# Mutational analysis of a minibinder against a Spiroplasma clarkii PTS EIIA protein

The target was the PTS EIIA type-1 domain-containing protein from Spiroplasma clarkii.

Target sequence: MSNFEIFSPCDLKILSTTIHKVTNKTILKIVFTPLNEKFQIPLDGVVSVIKPFNYYYEISNKKNNVSVNLTIGEESEQAFGVGFDMKVVVGQPVSVGDRLLTIDKEELANSIKSLNSILEIIVDDDLKIDFAKLKLQKEYLSGEQII

Starting binder sequence: MSLSIEELFKKVIKNLEEKFSKPEDQKYFKIILEKLREWRRDNPDADKKEFRKALRELLKDFS

A model of the two together, with the target as the first chain:
Amino acid sequence: MSNFEIFSPCDLKILSTTIHKVTNKTILKIVFTPLNEKFQIPLDGVVSVIKPFNYYYEISNKKNNVSVNLTIGEESEQAFGVGFDMKVVVGQPVSVGDRLLTIDKEELANSIKSLNSILEIIVDDDLKIDFAKLKLQKEYLSGEQII
Amino acid sequence: MSLSIEELFKKVIKNLEEKFSKPEDQKYFKIILEKLREWRRDNPDADKKEFRKALRELLKDFS
């Protein structure tokens, strides 16, 4: 029985999912399009990485050996941070539902390739989670449980 | 309401300053800033689309 839960960071529509393995870890990659502009924390943990220009976030839950990566948009470095209103800092402890960021879709439509985004859920193989058996919905509301 | 080109320019400069905030990177920020200000003086009627294109081209060598 897993000791972690993953919640949708925004209103979203899933475009595709893939599962792949890396050294000692399994990754569920969810490609989605955000349906709203407000993003919330999808996993209890600590903000471990924010890339420059605030389009990419990593949240680590070391207690449960799970982490998530969130990439908002395609070629989002081309916005130079404009339209990404970050609400967290690196090292910040966070809980599901906390505000992660807001985006300005109108501004981003003029700068980035698309709003197609990626949620990666990374679990240690020792957890023995079988993502292939997971039944995902096509759409999720913000805060709705995905896992 | 979308940002004016002046507001966009100021936000981009602030974000670039943060990206190049380490002491060893400040020479690159100063070069980029000088070139952006030169571009803006030479292109006073440019719109936001023209600005984003110029910015992408300028920063190609610094990524």

All structures, and all judgements of whether a mutation strengthened, weakened or preserved binding, were computed rather than measured.

## 1. Candidate L16A

L16A seemed to leave predicted affinity intact. Leu16, in helix 1 of the binder, had rested against target Phe53, whereas alanine only grazed Phe53 and Phe80. Elsewhere, binder Arg52 gained a hydrogen bond to the backbone of target Gln78, and binder Leu59 reached target Glu77 and Gln78, possibly offsetting the lost packing. The starting design remained the running best.

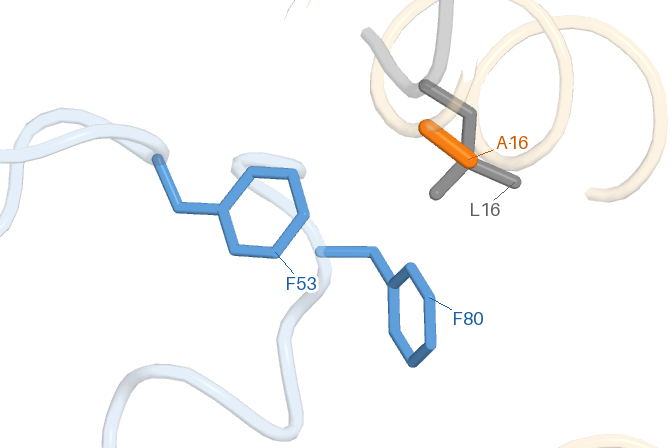
L16A near target Phe53 and Phe80, with the old side chain in gray, the new one in orange and target residues in blue. Each close-up shows one of several predicted models, with close polar atoms joined by dashes; only those that persist from model to model count as bonds in the text.

## 2. Candidate R52N

Predicted affinity for the target after R52N was reduced. Arg52, in binder helix 3, had formed a salt bridge with target Glu107 and lain against Asn110 and Ser111. The variant could not be placed reliably, but the short, neutral asparagine probably could not span these contacts. The mutation was dropped.

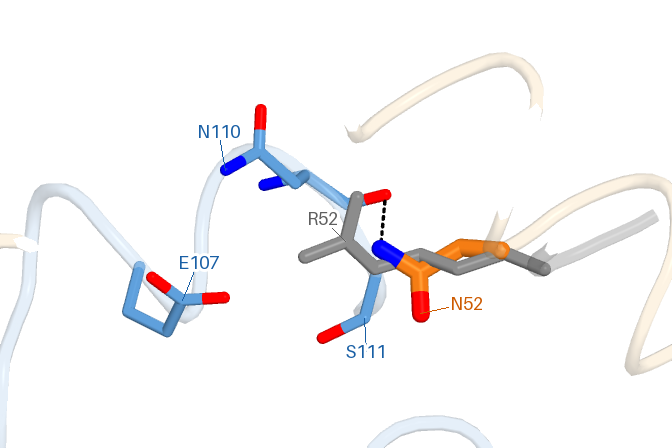
R52N with target Glu107, Asn110 and Ser111.

## 3. Candidate R52E

For the R52E variant, computed affinity relative to the running best fell sharply. No dependable complex was obtained. Glutamate would put a negative charge where arginine had paired with target Glu107, and repulsion may explain why the loss exceeded that with asparagine. Arg52 was retained.

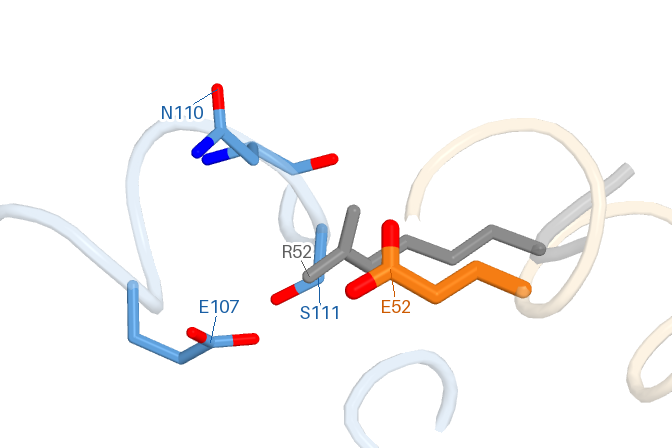
R52E beside target Glu107, Asn110 and Ser111.

## 4. Candidate L3Q, V12L, K19M

Modelled affinity for the combination of L3Q, V12L and K19M was severely compromised. In the running best, Leu3 of the binder's N-terminal loop contacted target Glu107. In helix 1, Val12 skimmed target Phe80 and Val82, and Lys19 lay against target Phe53. Glutamine may have weakened the loop's packing, or leucine may have crowded the interface, but the variant's placement was uncertain and no mutation was tested alone. None was kept.

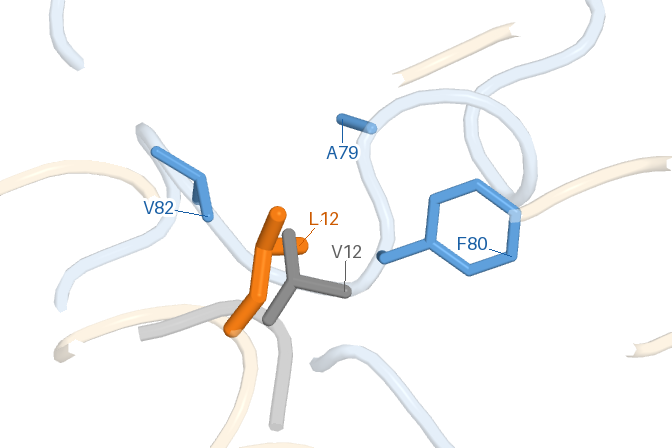
V12L near target Ala79, Phe80 and Val82.

## 5. Candidate R52P

The mutation R52P was made in the binder, and the predicted outcome for binding was a steep decline. The variant had no well-defined binding mode. Proline cannot replace arginine's salt bridge to target Glu107 and, lacking a backbone amide hydrogen, may also have distorted helix 3. It was discarded.

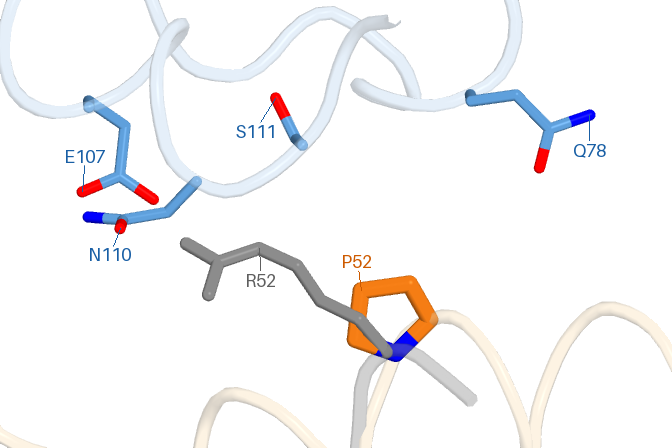
R52P laid onto the earlier design's pose, with target Gln78, Glu107, Asn110 and Ser111.

## 6. Candidate N15H, K19E, L55A

With N15H, K19E and L55A in the binder, predicted binding worsened. Asn15 and Lys19 of helix 1 had both contacted target Phe53, with Asn15 also hydrogen bonding to the backbone of target Phe80. Leu55 of helix 3 had packed against that same Phe80. Each mutation could have disturbed contact with these aromatic residues, although their effects were not separable and the new contacts were unresolved. The running best was unchanged.

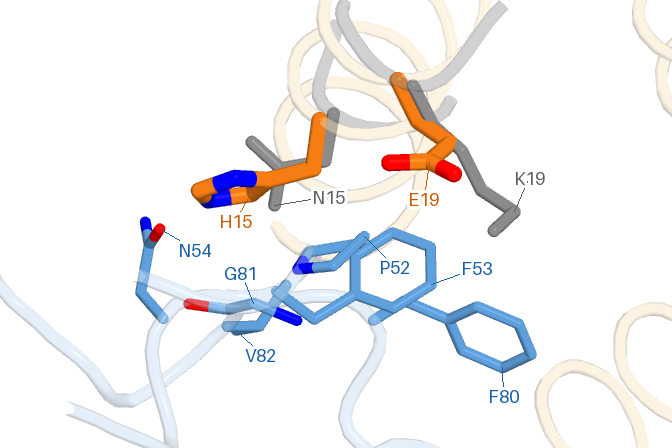
N15H and K19E near target Phe53, Phe80 and their neighbours.

## 7. Candidate R52Y

R52Y seemed to enhance predicted affinity greatly. Tyrosine gave up the salt bridge to target Glu107, but kept the contacts with Asn110 and Ser111 and added Ala79 and Phe80. Binder Lys48 also came to rest against target Asn110.

A positive charge was therefore not required at position 52. Together with the asparagine, glutamate and proline results, this suggested that the site favored a large side chain with ample packing surface, which an aromatic ring supplies well. This candidate became the running best.

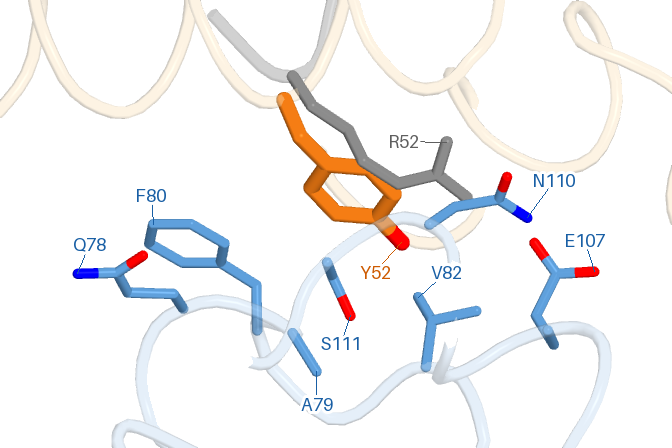
R52Y among target residues including Ala79, Phe80, Glu107, Asn110 and Ser111.

## 8. Candidate V12Y, K49A, R56Q

After V12Y, K49A and R56Q, expected affinity for the target was much reduced. Binder Val12 had lightly touched target Val82. In helix 3, Lys49 had brushed target Ala109 and Asn110, and Arg56 had leaned on target Gln78. No trustworthy arrangement emerged for the variant, which was rejected. Both candidates that enlarged Val12 fared badly, consistent with limited room there, but both carried other mutations that could have been responsible.

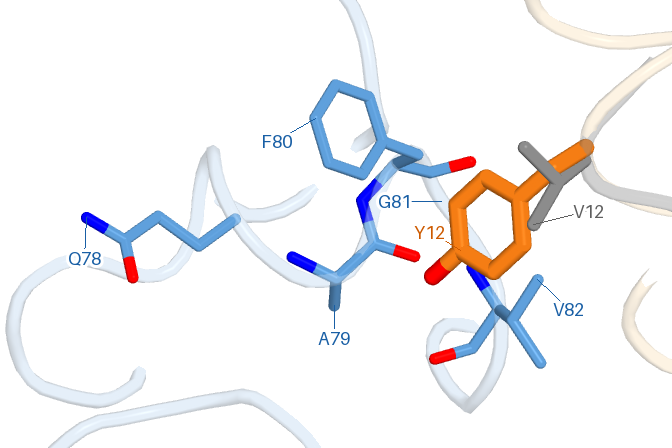
V12Y superimposed on the earlier design's pose, with target residues Gln78 to Val82.

## 9. Candidate L8V

For the L8V variant, predicted affinity relative to the running best rose. Valine at this helix 1 position contacted target Val82, as leucine had. Binder Val12 now packed against target Phe80, while binder Tyr52 lost its contact with that residue. The smaller hydrophobic side chain may have let helix 1 settle closer to the target. L8V was carried forward with R52Y.

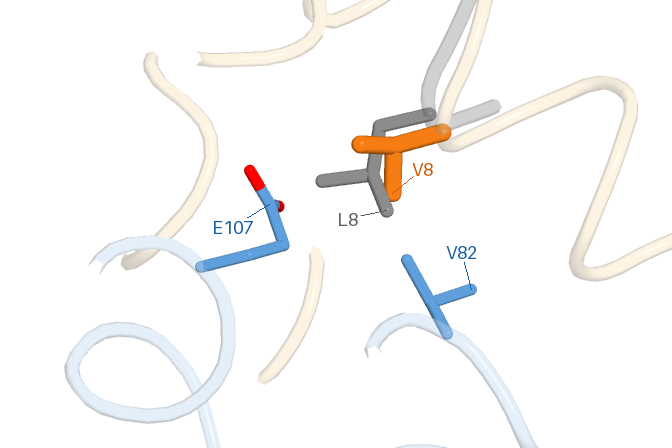
L8V with target Val82 and Glu107.

## 10. Candidate M1H

Computed affinity for M1H was essentially unaltered. The binder's N-terminal methionine had made only glancing contact with target Asp104. Histidine formed a hydrogen bond to target Glu106, and binder Arg56 gained one to target Gln78. Such bonds compete with water and may have yielded little net benefit, particularly at a chain end. The mutation was not adopted.

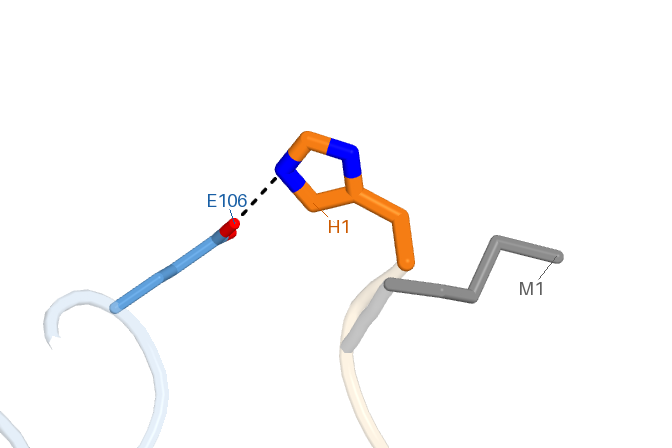
M1H beside target Glu106.

## 11. Candidate L3M

L3M was introduced into the binder, with no appreciable change in predicted binding. Like leucine, methionine at this loop position lay against target Glu107 and made a backbone hydrogen bond to it. It also reached target Val82, apparently to little effect. Leu3 stayed.

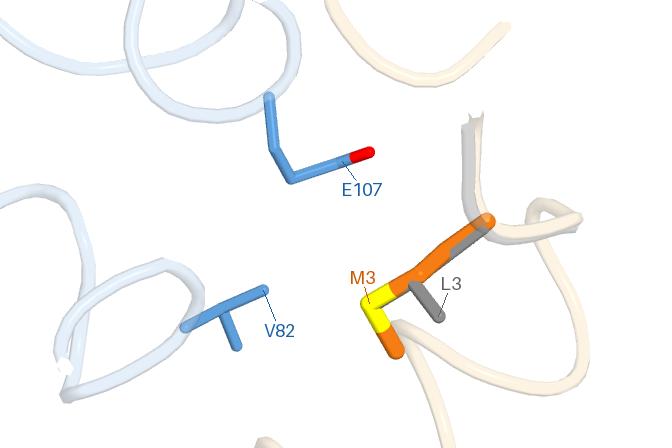
L3M near target Val82 and Glu107.

## 12. Candidate F9E, Q26K, L55V

With F9E, Q26K and L55V in the binder, modelled binding improved. Positions 9 (helix 1) and 26 (helix 2) had no persistent target contact before or after, and Val55 preserved leucine's packing against target Phe80. Binder Tyr52 regained Phe80 and formed a hydrogen bond to target Glu107, while binder Arg56 formed one to target Gln78. Binder Leu3 lost its backbone hydrogen bond to Glu107, and binder Leu16 lost a contact with Phe80.

The compact valine may have allowed helix 3 to sit more snugly, but indirect effects of the two new charges could not be excluded. All three mutations entered the running best.

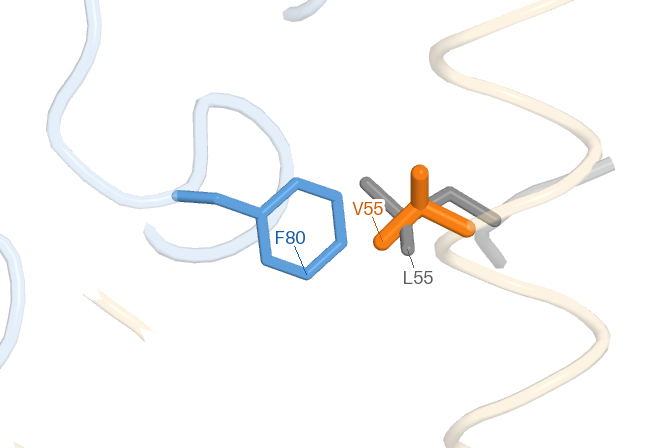
L55V beside target Phe80.

## 13. Candidate S2N

S2N appeared to preserve predicted affinity. Serine and asparagine at this binder loop position both made only marginal contact with target Glu106. Binder Met1 gained a backbone hydrogen bond to target Asp104, but, as with M1H, an added polar contact at the terminus brought no evident advantage. Ser2 was retained.

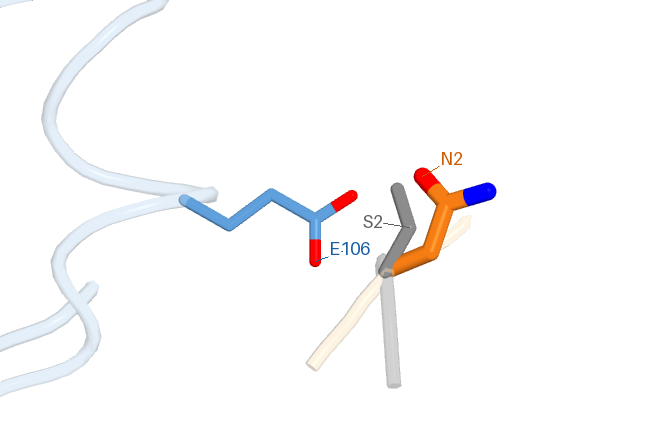
S2N near target Glu106.

## 14. Candidate K11R

Computed affinity for the target after K11R was about the same. Lysine and arginine at this helix 1 position both rested on target Val82, presumably through the aliphatic stretch that the two side chains share. The mutation was not carried forward.

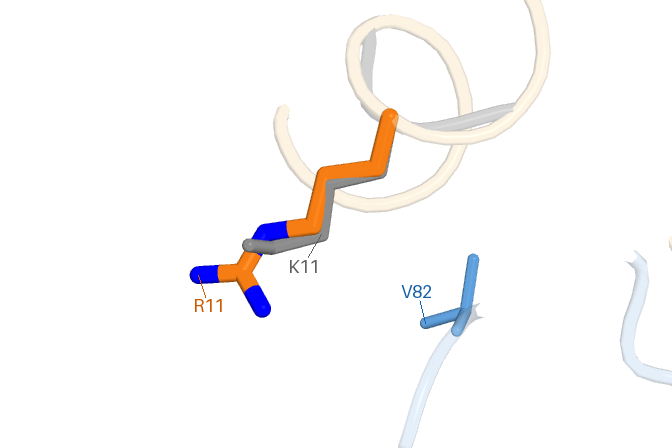
K11R with target Val82.

## 15. Candidate K10N, E17Q, S63Q

For the variant carrying K10N, E17Q and S63Q, predicted affinity stayed level with the running best. Binder positions 10 and 17 in helix 1 and position 63 at the C terminus made no sustained target contact in either design, which probably explained the tolerance. None of the mutations was kept.

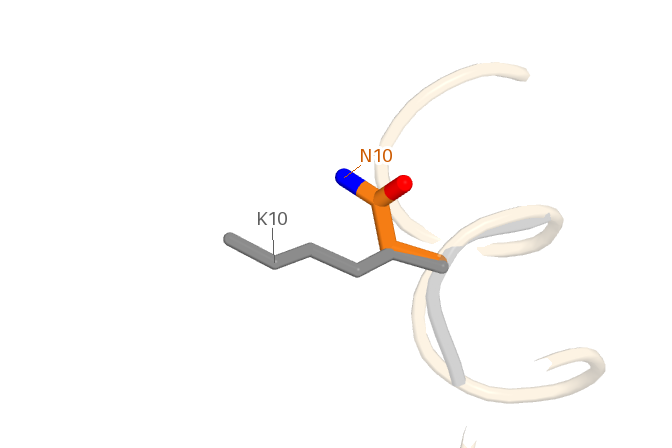
K10N, with no target residue close enough to be drawn.

## 16. Candidate E17Q

Modelled affinity for E17Q alone was effectively unaltered. Neither glutamate nor glutamine engaged the target steadily, so this helix 1 charge seemed dispensable, in agreement with the preceding candidate. Glu17 remained.

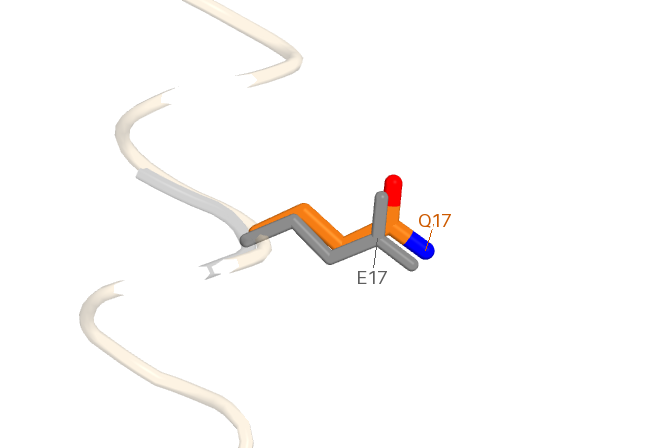
E17Q, with no target residue within drawing range.

## 17. Candidate E38Q

The binder received E38Q, and the predicted outcome for binding was no clear change. This helix 2 position lacked lasting target contact with either side chain, and the mutation was not adopted.

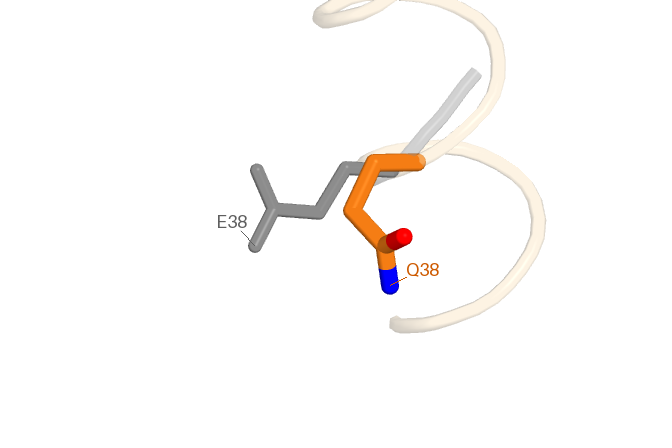
E38Q, with no target residue near enough to show.

## Final design and interface preferences

The best design overall carried L8V, F9E, Q26K, R52Y and L55V. It was predicted to bind far better than the starting design, and its interface was modelled with confidence.

Final binder sequence: MSLSIEEVEKKVIKNLEEKFSKPEDKKYFKIILEKLREWRRDNPDADKKEFYKAVRELLKDFS

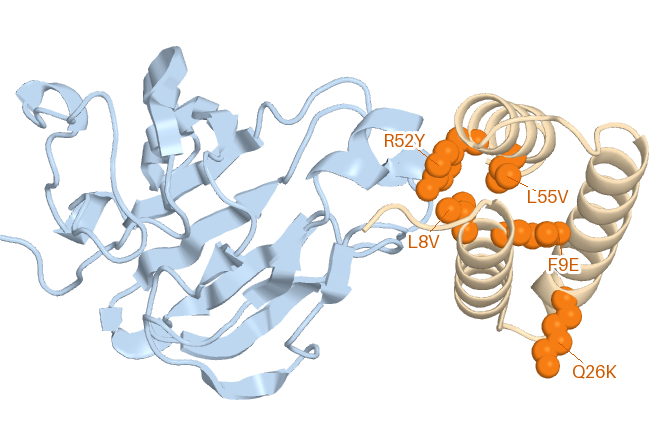
The final complex, with the target in pale blue, the binder in pale orange and side chains that differ from the start as orange spheres.

The predictions favored a binder that covered target Phe53, Phe80 and Val82 with helices 1 and 3 while reaching Glu107, Asn110 and Ser111. The clearest preference was for tyrosine at binder position 52, which in the final model packed against target Ala79, Phe80, Asn110 and Ser111 and hydrogen bonded to Glu107. Compact hydrophobic residues suited the surface around target Phe80 and Val82. The binder ended with valine at positions 8, 12 and 55, although only Val8 was shown to help on its own.

In the rest of the modelled interface, binder Asn15, Leu16 and Lys19 surrounded target Phe53, and Asn15 also hydrogen bonded to the backbone of target Phe80. Binder Leu59 and Leu3 supplied packing against target Phe80 and Glu107, respectively. Long basic side chains met the polar residues: binder Lys48 formed a salt bridge with target Glu107 and joined Lys49 against target Asn110, while binder Arg56 engaged target Gln78.

The predictions disfavored short polar, acidic or helix-breaking residues at position 52. Less certainly, they argued against enlarging Val12 or changing several contact residues at once. Extra hydrogen bonds at the N terminus and conservative polar exchanges away from the interface offered no predicted gain.